The target is a DUF551 domain-containing protein from Martelella, and the sequence shown may be just one domain of it.

Target sequence: MNGWNFDISAAPQGRHSISTYKTNAGETRERRDFVPEKVWIATKCEKVFPSYRLENGRWGGLATGEEPIAWMPYEVPVHPNSLQEDAA

Starting nanobody (VHH): QVQLVESGGGSVQAGGSLRLSCAASGSTSSIEGLGWFRQAPGKEREGVAALVISLDRTYYADSVKGRFTVSLDNAKNTVYLQMNSLKPEDTALYYCAANDVLAGNVFDPGEYAYWGQGTQVTVSA

The two are predicted to dock like this:
């Protein structure tokens, strides 16, 4: 299981955040939004791409026939010099 | 509430190109999924192309891959469908659709809460 987690139900679902917006009348209002956590998924049809779990446990952004079977954390590679800057 | 208005439809000969636009207005800041659907006479509405904003992923029906391109201009709240190498079988009423909360299949019309009125595309042989 080379980095893949096959317990699809264990994938993180994200967090809630509070944001503000203005109405057409200029009134400032708050809304509570769910901010999903992006992960890599692998599908039964052998595709790999980023997705996220929603609050209800469903997955976002699937095409027909794409069924998640595994996930792994979404990590953006860092430039090698960034790994050295703390030593300077 | 979100309002969607399509434009750019028309008549073109096979092999030609059209660019459809879908302008979104209202409470658009939380829109995550954008889709283009089409319905030809006597057929069910089908998904053509879609975009999921936070995933930066575009989706295409097999029948349009390599010919159609969906894109988003966030500054104008407008999604586009560039249609190249058009064929008579692309003739349909084209709809723009949007949703705040994304779940499941991007080509399922049931996943979209907001719909435009449609713009006609007619491709002659």
């Amino acid at each position: 299981m080379n980095g893949w987690n096959f317990d699809i139900s264990a994938a993180p679902q994200g967090r809630h955040s509070i944001s503000t917006y203005k109405t057409n009348a200029g009134e400032t209002r708050e809304r509570r939004d769910f901010v999903p956590e992006k992960v890599w998924i692998a599908t039964k049809c052998e595709k790999v791409f980023p997705s996220y779990r929603l609050e209800n446990g469903r997955w976002g952004g699937l095409a027909t026939g794409e069924e998640p079977i595994a996930w792994m954390p979404y990590e953006v590679p860092v430039h090698p010099n960034s790994l050295q800057e703390d030593a300077a | 509430q979100v309002q969607l208005v399509e434009s750019g439809g028309g008549s073109v000969q096979a092999g030609g190109s059209l660019r459809l636009s879908c302008a979104a207005s209202g409470s658009t800041s939380s829109i995550e999924g954008l889709g283009w659907f089409r319905q030809a006479p006597g057929k069910e509405r089908e998904g053509v192309a879609a975009l999921v904003i936070s995933l930066d992923r575009t989706y295409y029906a097999d029948s349009v891959k390599g010919r159609f391109t969906v894109s988003l201009d966030n500054a104008k709240n407008t999604v586009y469908l560039q249609m190249n190498s058009l064929k008579p079988e692309d003739t349909a009423l084209y709809y723009c659709a949007a949703n705040d909360v994304l779940a499941g299949n991007v080509f399922d019309p049931g996943e979209y809460a907001y719909w435009g009125q449609g713009t006609q595309v007619t491709v002659s042989a």

The site combines target strand residues Lys47, Phe49, Pro50 and Ser51 with loop residues including Lys38, Tyr52, Leu54, Glu66 and the stretch from Arg58 to Thr64. Numbering runs sequentially along each chain, not by an antibody scheme. Every structure and binding effect here is computed, not measured.

Each candidate carries substitutions in the nanobody and is compared with the template, the best design so far.

Can Leu102→Val/Val106→Arg out-bind the starting template? In CDR3, Leu102 grazes target Tyr52 and Gly60, while Val106 rests on target Gly61 and Leu62, sharing a backbone hydrogen bond with the latter.

Result: No, it is predicted to fall short. No reliable pose emerges, but a long, charged arginine may suit valine's small nonpolar contact poorly.

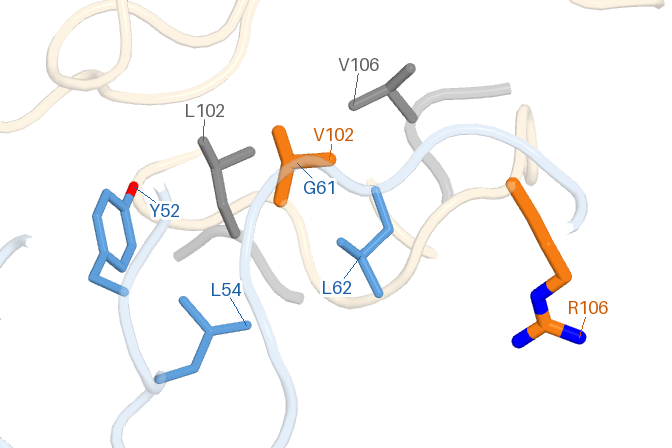
Leu102→Val/Val106→Arg near target Tyr52, Leu54, Gly61 and Leu62, with old side chains gray, new ones orange and target residues blue. The close-ups each come from a single predicted structure, whose polar contacts are dashed; only those that persist from model to model count as bonds in the text.

Only predicted gains in binding make the cut. Does Tyr59→Trp/Asn105→Thr/Phe107→Met qualify? Tyr59, in CDR2, hydrogen-bonds to the target's Gly61 backbone and lies against Gly61 and Ala63. In CDR3, Asn105 hydrogen-bonds to target Thr64, which Phe107 brushes.

Result: It doesn't; predicted binding goes down. The binding mode is uncertain, though losing the tyrosine hydroxyl and asparagine amide could cost both hydrogen bonds.

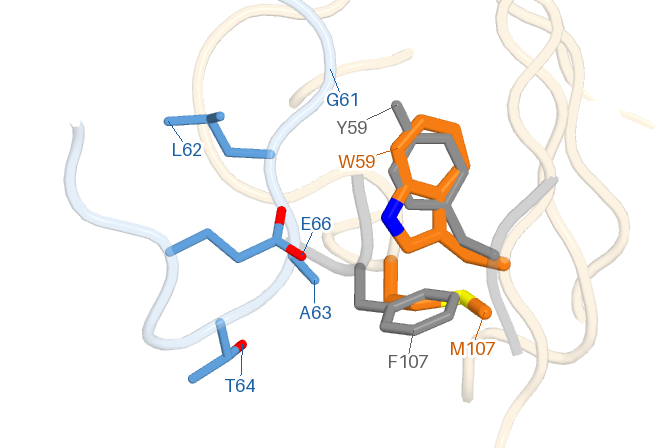
Tyr59→Trp and Phe107→Met beside target Gly61, Leu62, Ala63 and Thr64.

True or false: Tyr59→Gly/Ala103→Arg would outperform the template. Tyr59 lies on target Gly61 and Ala63, and Ala103, in CDR3, touches target Arg58.

Result: False, it is predicted to underperform badly, with no dependable pose. Glycine removes the ring altogether, and the new arginine may be repelled by target Arg58.

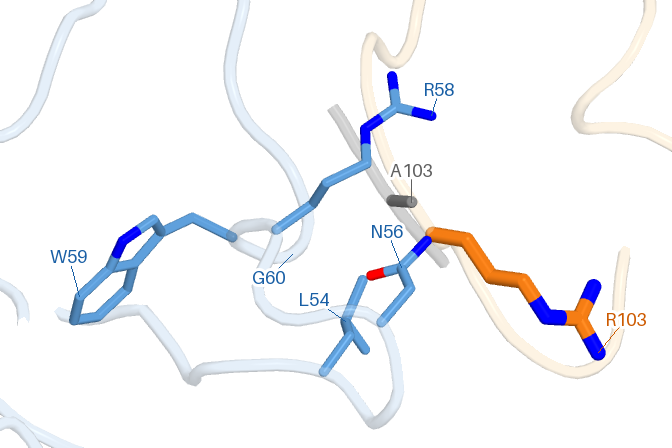
Ala103→Arg near target Leu54, Arg58 and Trp59.

Which way does Leu55→Glu/Leu102→Asp shift affinity? Leu55, in CDR2, nestles against target Lys38, Pro50, Ser51 and Tyr52, while Leu102 lightly touches target Tyr52 and Gly60.

Result: Downward; predicted affinity drops sharply. The model cannot place the nanobody with confidence. Carboxylates are costly to shield from water, so they probably make poor replacements for these leucines.

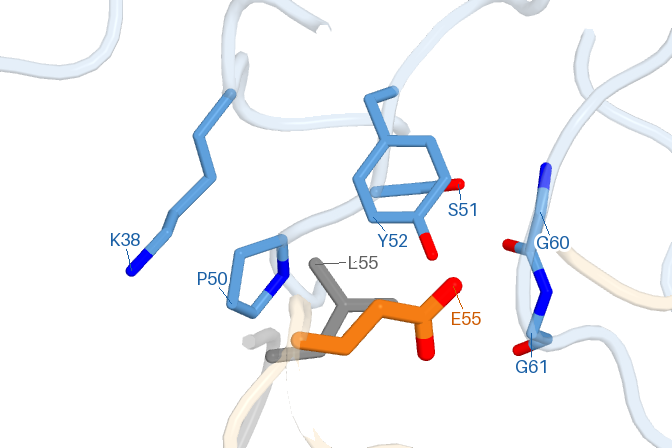
Leu55→Glu, overlaid on the template's pose, near target Lys38, Pro50, Ser51 and Tyr52.

Can Gly33→Val/Ile53→Lys/Ser54→Asp out-bind the template? Gly33 in CDR1 and Ile53 in CDR2 make no lasting target contact, and Ser54 forms a backbone hydrogen bond with target Lys38.

Result: Yes, by prediction it can, and it becomes the template. Asp54 keeps that bond, and Val33 and Lys53 stay off the target. Elsewhere, Leu102 settles onto target Tyr52, Gly60 and Gly61, while Glu32 no longer packs against target Tyr52, Ala103 leaves target Arg58, and Gly104 loses a backbone bond to target Trp59. The gain may come from the loops reseating, but no single substitution can be credited.

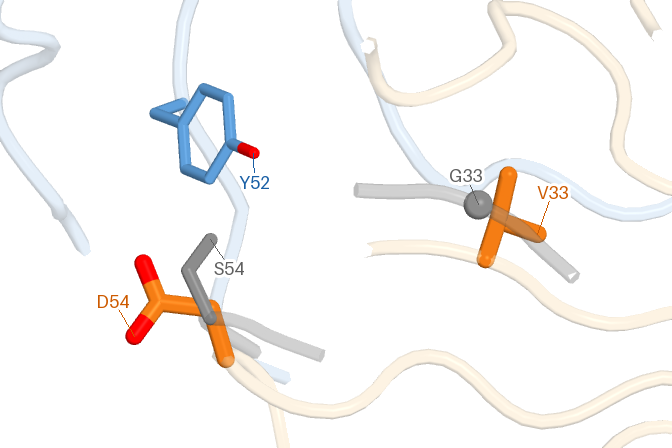
Ser54→Asp and Gly33→Val, shown with target Tyr52.

Does Val33→Thr/Asp54→Ser qualify as an improvement? Val33 has no stable contact with the target, and Asp54 holds the backbone bond to target Lys38.

Result: It qualifies; predicted binding goes up, and this is the new template, with Lys53 retained. Thr33 also stays clear of the target, and the restored Ser54 makes the same bond, so the contacts do not explain the gain.

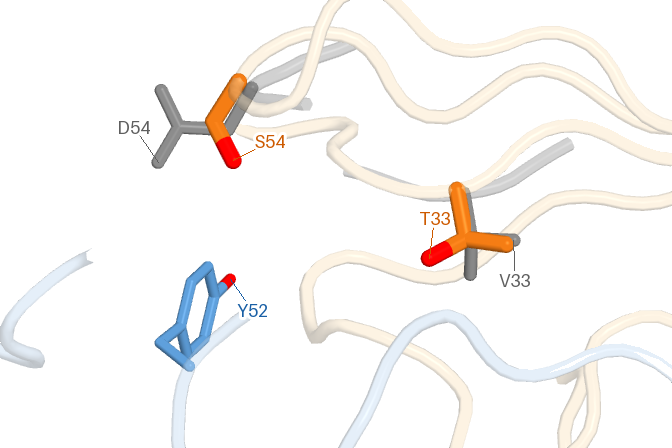
Asp54→Ser and Val33→Thr, shown with target Tyr52.

True or false: Leu102→Lys/Gly104→Arg would outperform the template. Leu102 now covers target Tyr52, Leu54, Gly60 and Gly61. Gly104, in CDR3, pairs its backbone with target Gly61 and Leu62.

Result: False, it is expected to do far worse. Lys102 touches target Pro36, Tyr52 and Leu54 but leaves both glycines. Arg104 keeps the backbone bonds yet presses against target Arg58, which loses its salt bridge to the nanobody's Glu111. Charge repulsion and poorer nonpolar packing may both contribute.

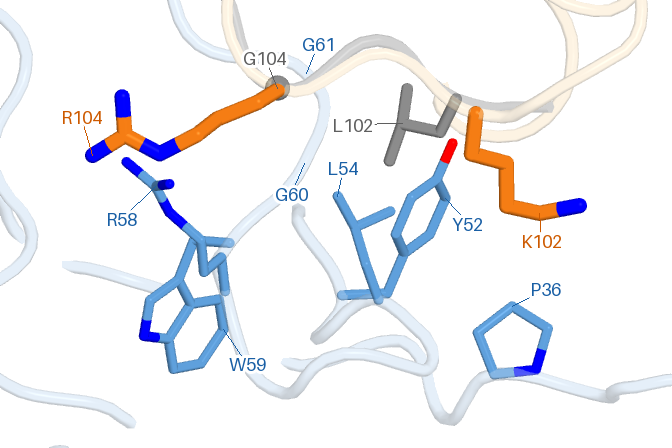
Gly104→Arg and Leu102→Lys among target Pro36, Tyr52, Leu54, Arg58, Gly60 and Gly61.

Predict the direction in which Lys53→Arg/Gly104→His moves affinity. Lys53 has no persistent target contact, and Gly104 bonds to target Gly61 and Leu62 through its backbone alone.

Result: Upward; affinity likely rises, and both substitutions enter the template. His104 lies against target Arg58, hydrogen-bonds to it and to the target's Trp59 backbone, and keeps the Leu62 bond, though not the one to Gly61. A mostly neutral ring that can both donate and accept hydrogen bonds plausibly suits an arginine neighbor. Arg53 stays off the target, but an indirect contribution remains possible.

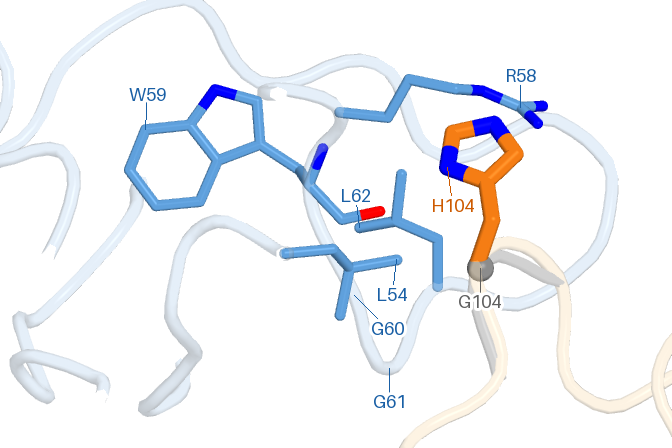
Gly104→His beside target Arg58, Trp59, Gly61 and Leu62.

Can Leu102→Ile/Glu111→Leu out-bind the template? Leu102 sits on target Tyr52, Leu54, Gly60 and Gly61, and Glu111, in CDR3, now only skims target Arg58.

Result: No, it falls far short in the prediction and yields no trustworthy pose. Isoleucine's branching may fit differently, or the acid near target Arg58 may matter more than its faint contact suggests.

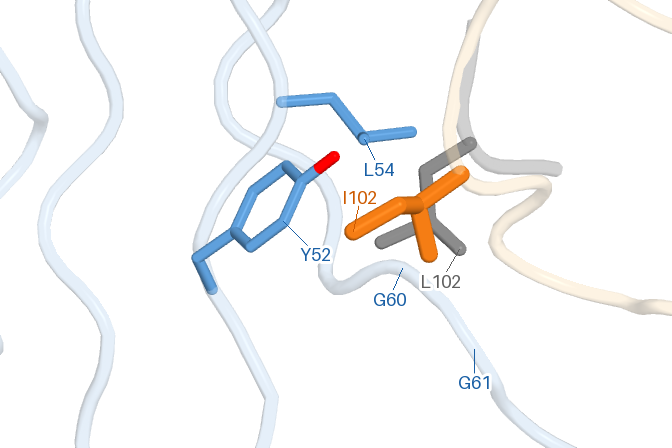
Leu102→Ile, overlaid on the template's pose, near target Tyr52, Leu54, Gly60 and Gly61.

Does Arg57→His/Asn105→Ser qualify as a gain? Arg57, in CDR2, forms a salt bridge with target Glu66, hydrogen-bonds to the Gly61 backbone and leans on Phe49, despite the like charge of target Lys47 nearby. Asn105 hydrogen-bonds to target Thr64.

Result: It doesn't; modelled binding goes down. His57 only packs against target Phe49 and Pro50, and Ser105 just grazes target Leu62. Both side chains seem too short for the old polar partners, and a new backbone bond from His104 to target Gly61 does not compensate.

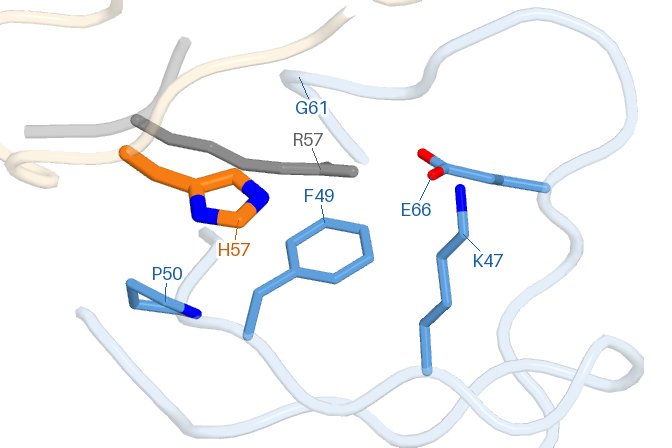
Arg57→His among target Lys47, Phe49, Pro50, Gly61 and Glu66.

True or false: Tyr59→Lys/Asn105→Phe would outperform the template. Tyr59 rests on target Gly61 and bonds to its backbone, and Asn105 bonds to target Thr64.

Result: False, predicted binding is much weaker, and the pose is unresolved. Lysine lacks a flat ring to lay over a glycine, and phenylalanine's side chain cannot replace the hydrogen bond, so either could be responsible.

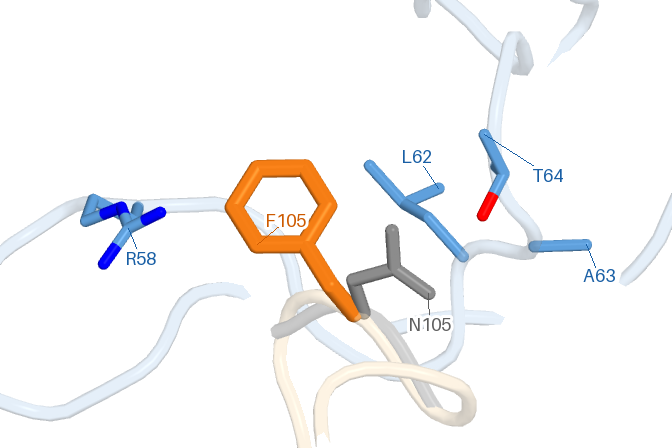
Asn105→Phe, overlaid on the template's pose, near target Leu62, Ala63 and Thr64.

Which way does Asn105→His/Phe107→Leu shift affinity? Asn105 has its hydrogen bond to target Thr64, and Phe107 now sits against target Ala63.

Result: Downward; affinity likely drops. His105 rests on target Leu62 without the Thr64 bond, and Leu107 makes no consistent contact. One new packing contact apparently cannot offset the two lost interactions.

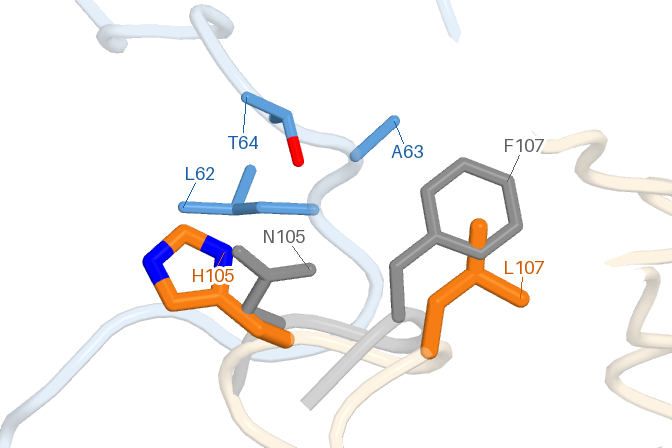
Asn105→His/Phe107→Leu beside target Leu62, Ala63 and Thr64.

Can Leu102→Phe/His104→Lys out-bind the template? Leu102 occupies the patch around target Tyr52 and Leu54, and His104 hydrogen-bonds to target Arg58, Trp59 and Leu62.

Result: No, it is predicted to fall well short, with no convincing pose. Lysine would again put a positive charge by target Arg58, and phenylalanine may be too bulky for leucine's place.

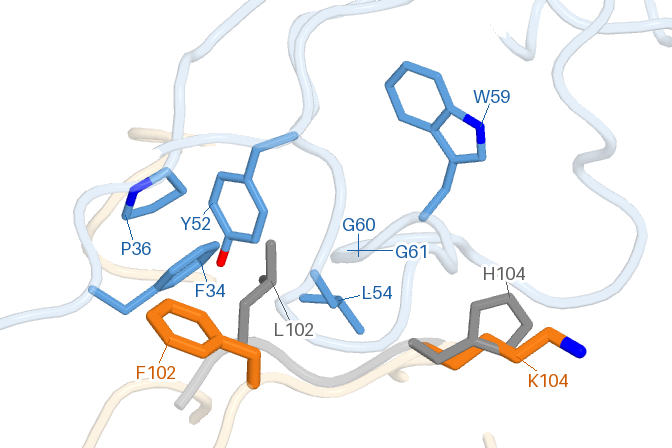
His104→Lys and Leu102→Phe near target Phe34, Pro36, Tyr52, Leu54 and Trp59.

Does Ser54→Asp/Leu102→Val qualify as an improvement? Ser54 makes the backbone bond to target Lys38, and Leu102 contacts target Tyr52, Leu54, Gly60 and Gly61.

Result: It doesn't; predicted binding is about flat, so the template stays. Asp54 keeps its bond and adds packing and a hydrogen bond with target Tyr52, while Asn105 gains a bond to the target's Thr64 backbone. However, Val102 no longer reaches target Gly61, Glu32 loses its bond to target Tyr52, and Leu55 slips off target Lys38 and Pro50. Gains and losses appear to cancel.

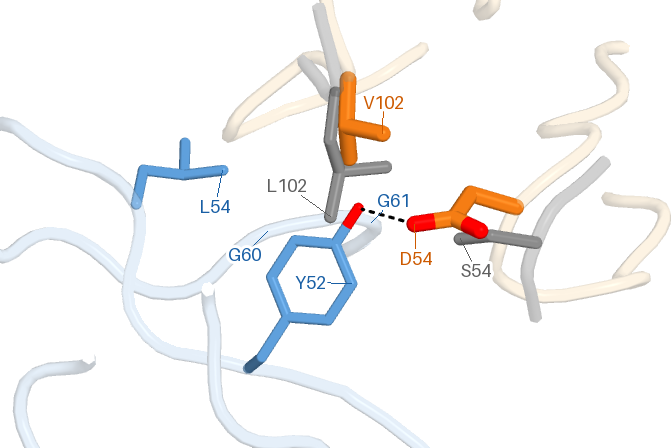
Leu102→Val and Ser54→Asp near target Tyr52, Leu54, Gly60 and Gly61.

True or false: Tyr59→Asp/Val106→Asp would outperform the template. Both original residues lie against target Gly61, Tyr59 bonding to its backbone and Val106 to that of target Leu62.

Result: False, it is expected to underperform by a wide margin. No firm pose is found, but two acids probably suit this uncharged stretch poorly, especially with target Glu66 nearby.

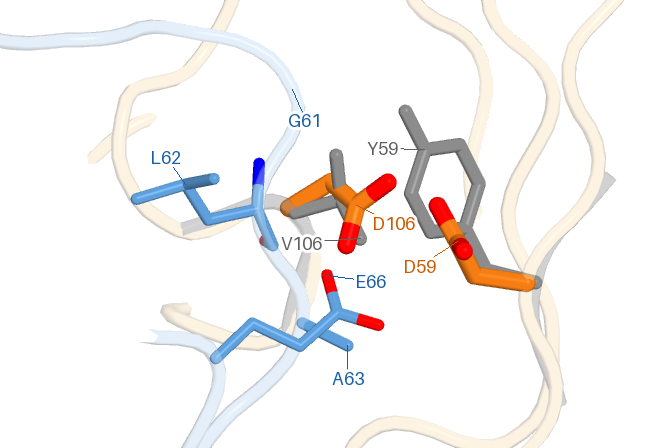
Tyr59→Asp/Val106→Asp, overlaid on the template's pose, near target Gly61, Leu62, Ala63 and Glu66.

Predict the direction in which His104→Gly/Asn105→Asp moves affinity. His104 engages target Arg58 and the backbone of Trp59 and Leu62, while Asn105 bonds to target Thr64.

Result: Downward; predicted affinity falls. Gly104 retains only the Leu62 bond. Asp105 packs against target Thr64 and bonds to both its side chain and backbone, and Tyr59 regains target Ala63. Since those contacts grow, losing the histidine is the likelier cause, though aspartate's charge may also carry a cost.

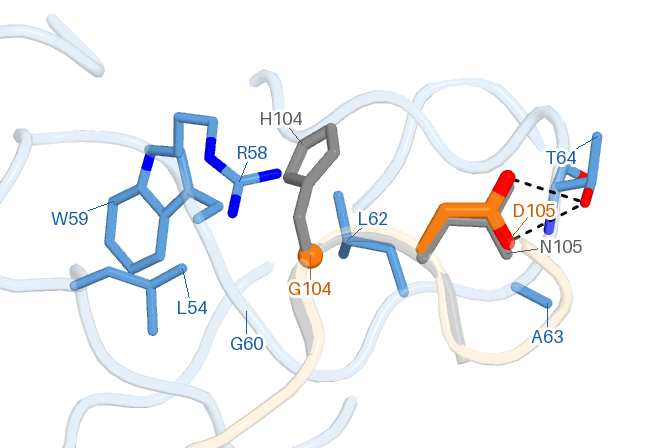
His104→Gly/Asn105→Asp near target Arg58, Trp59, Leu62 and Thr64.

Can Leu102→Phe/Glu111→Ser out-bind the template? Leu102 spans target Tyr52, Leu54, Gly60 and Gly61, and Glu111 is in marginal contact with target Arg58.

Result: No, computed binding is far weaker. Phe102 keeps target Tyr52 and Leu54 but trades the glycines for Phe34 and Pro36, and Ser111 has no lasting contact. The ring may be too large to sit against the glycines, although the missing acid could also matter.

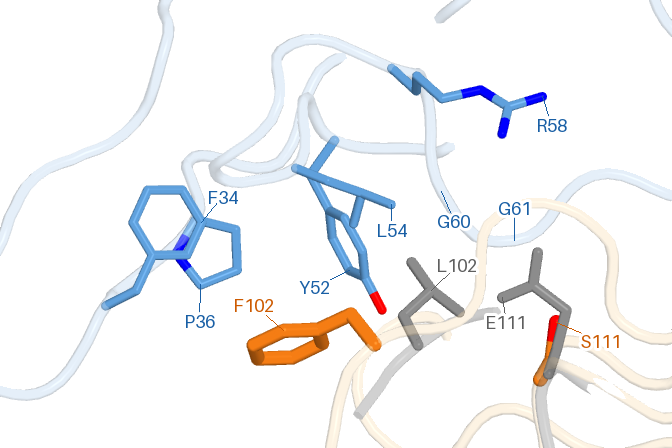
Leu102→Phe/Glu111→Ser near target Phe34, Pro36, Tyr52, Leu54 and Arg58.

Does Ser54→Thr/Leu102→Gln/Phe107→Met qualify as a gain? Ser54 bonds through the backbone to target Lys38, Leu102 covers target Tyr52, Leu54, Gly60 and Gly61, and Phe107 rests on target Ala63.

Result: It doesn't; predicted binding goes down steeply. Thr54 preserves the bond, but Gln102 loses both glycines and Met107 only brushes target Ala63 and Thr64. Thinner packing at these two CDR3 positions is a plausible cause.

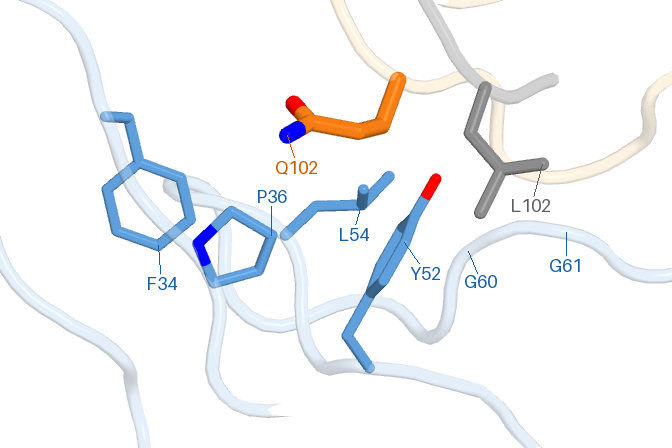
Leu102→Gln near target Tyr52, Leu54, Gly60 and Gly61.

The best design overall is the template carrying Gly33→Thr/Ile53→Arg/Gly104→His. It is predicted to bind far better than the starting nanobody, and its interface is modelled with moderate confidence.

Final sequence: QVQLVESGGGSVQAGGSLRLSCAASGSTSSIETLGWFRQAPGKEREGVAALVRSLDRTYYADSVKGRFTVSLDNAKNTVYLQMNSLKPEDTALYYCAANDVLAHNVFDPGEYAYWGQGTQVTVSA

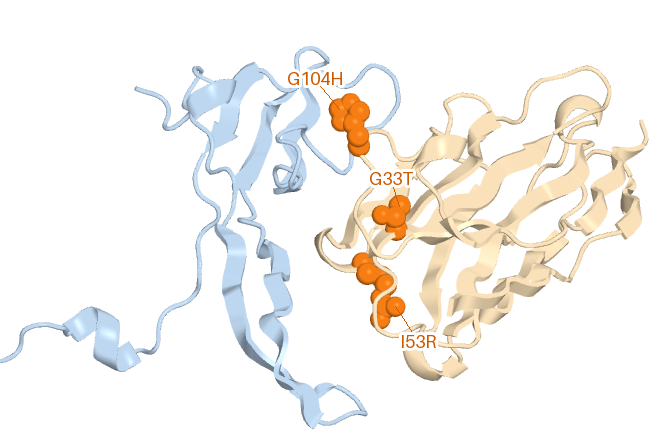
The whole final complex, with the target pale blue, the nanobody pale orange and side chains that differ from the start as orange spheres.

What does this target want from a binder? Substitutions always came in groups, so single-position preferences are inferences. The predictions favor a CDR3 whose backbone pairs with target Gly61 and Leu62 through Ala103, His104 and Val106. They favor leucine at 102 to cover target Tyr52, Leu54, Gly60 and Gly61, with valine tolerated in one pairing. They also favor histidine at 104 beside target Arg58, asparagine at 105 for target Thr64, a small nonpolar valine at 106, and phenylalanine at 107 against target Ala63.

In CDR2, they favor a nonpolar Leu55 against target Pro50 and Tyr52, a long, positive Arg57 reaching target Glu66, and Tyr59 lying over target Gly61. Position 54 keeps its backbone bond to target Lys38 as serine, aspartate or threonine. Thr33 and Arg53 belong to the best design for reasons the contacts do not reveal.

The predictions disfavor arginine or lysine near target Arg58, charge at binder positions 55, 59, 102 and 106, and a bulky or polar side chain at 102. Candidates that replace Tyr59, Asn105 or Glu111 all fare worse, so these are best left in place.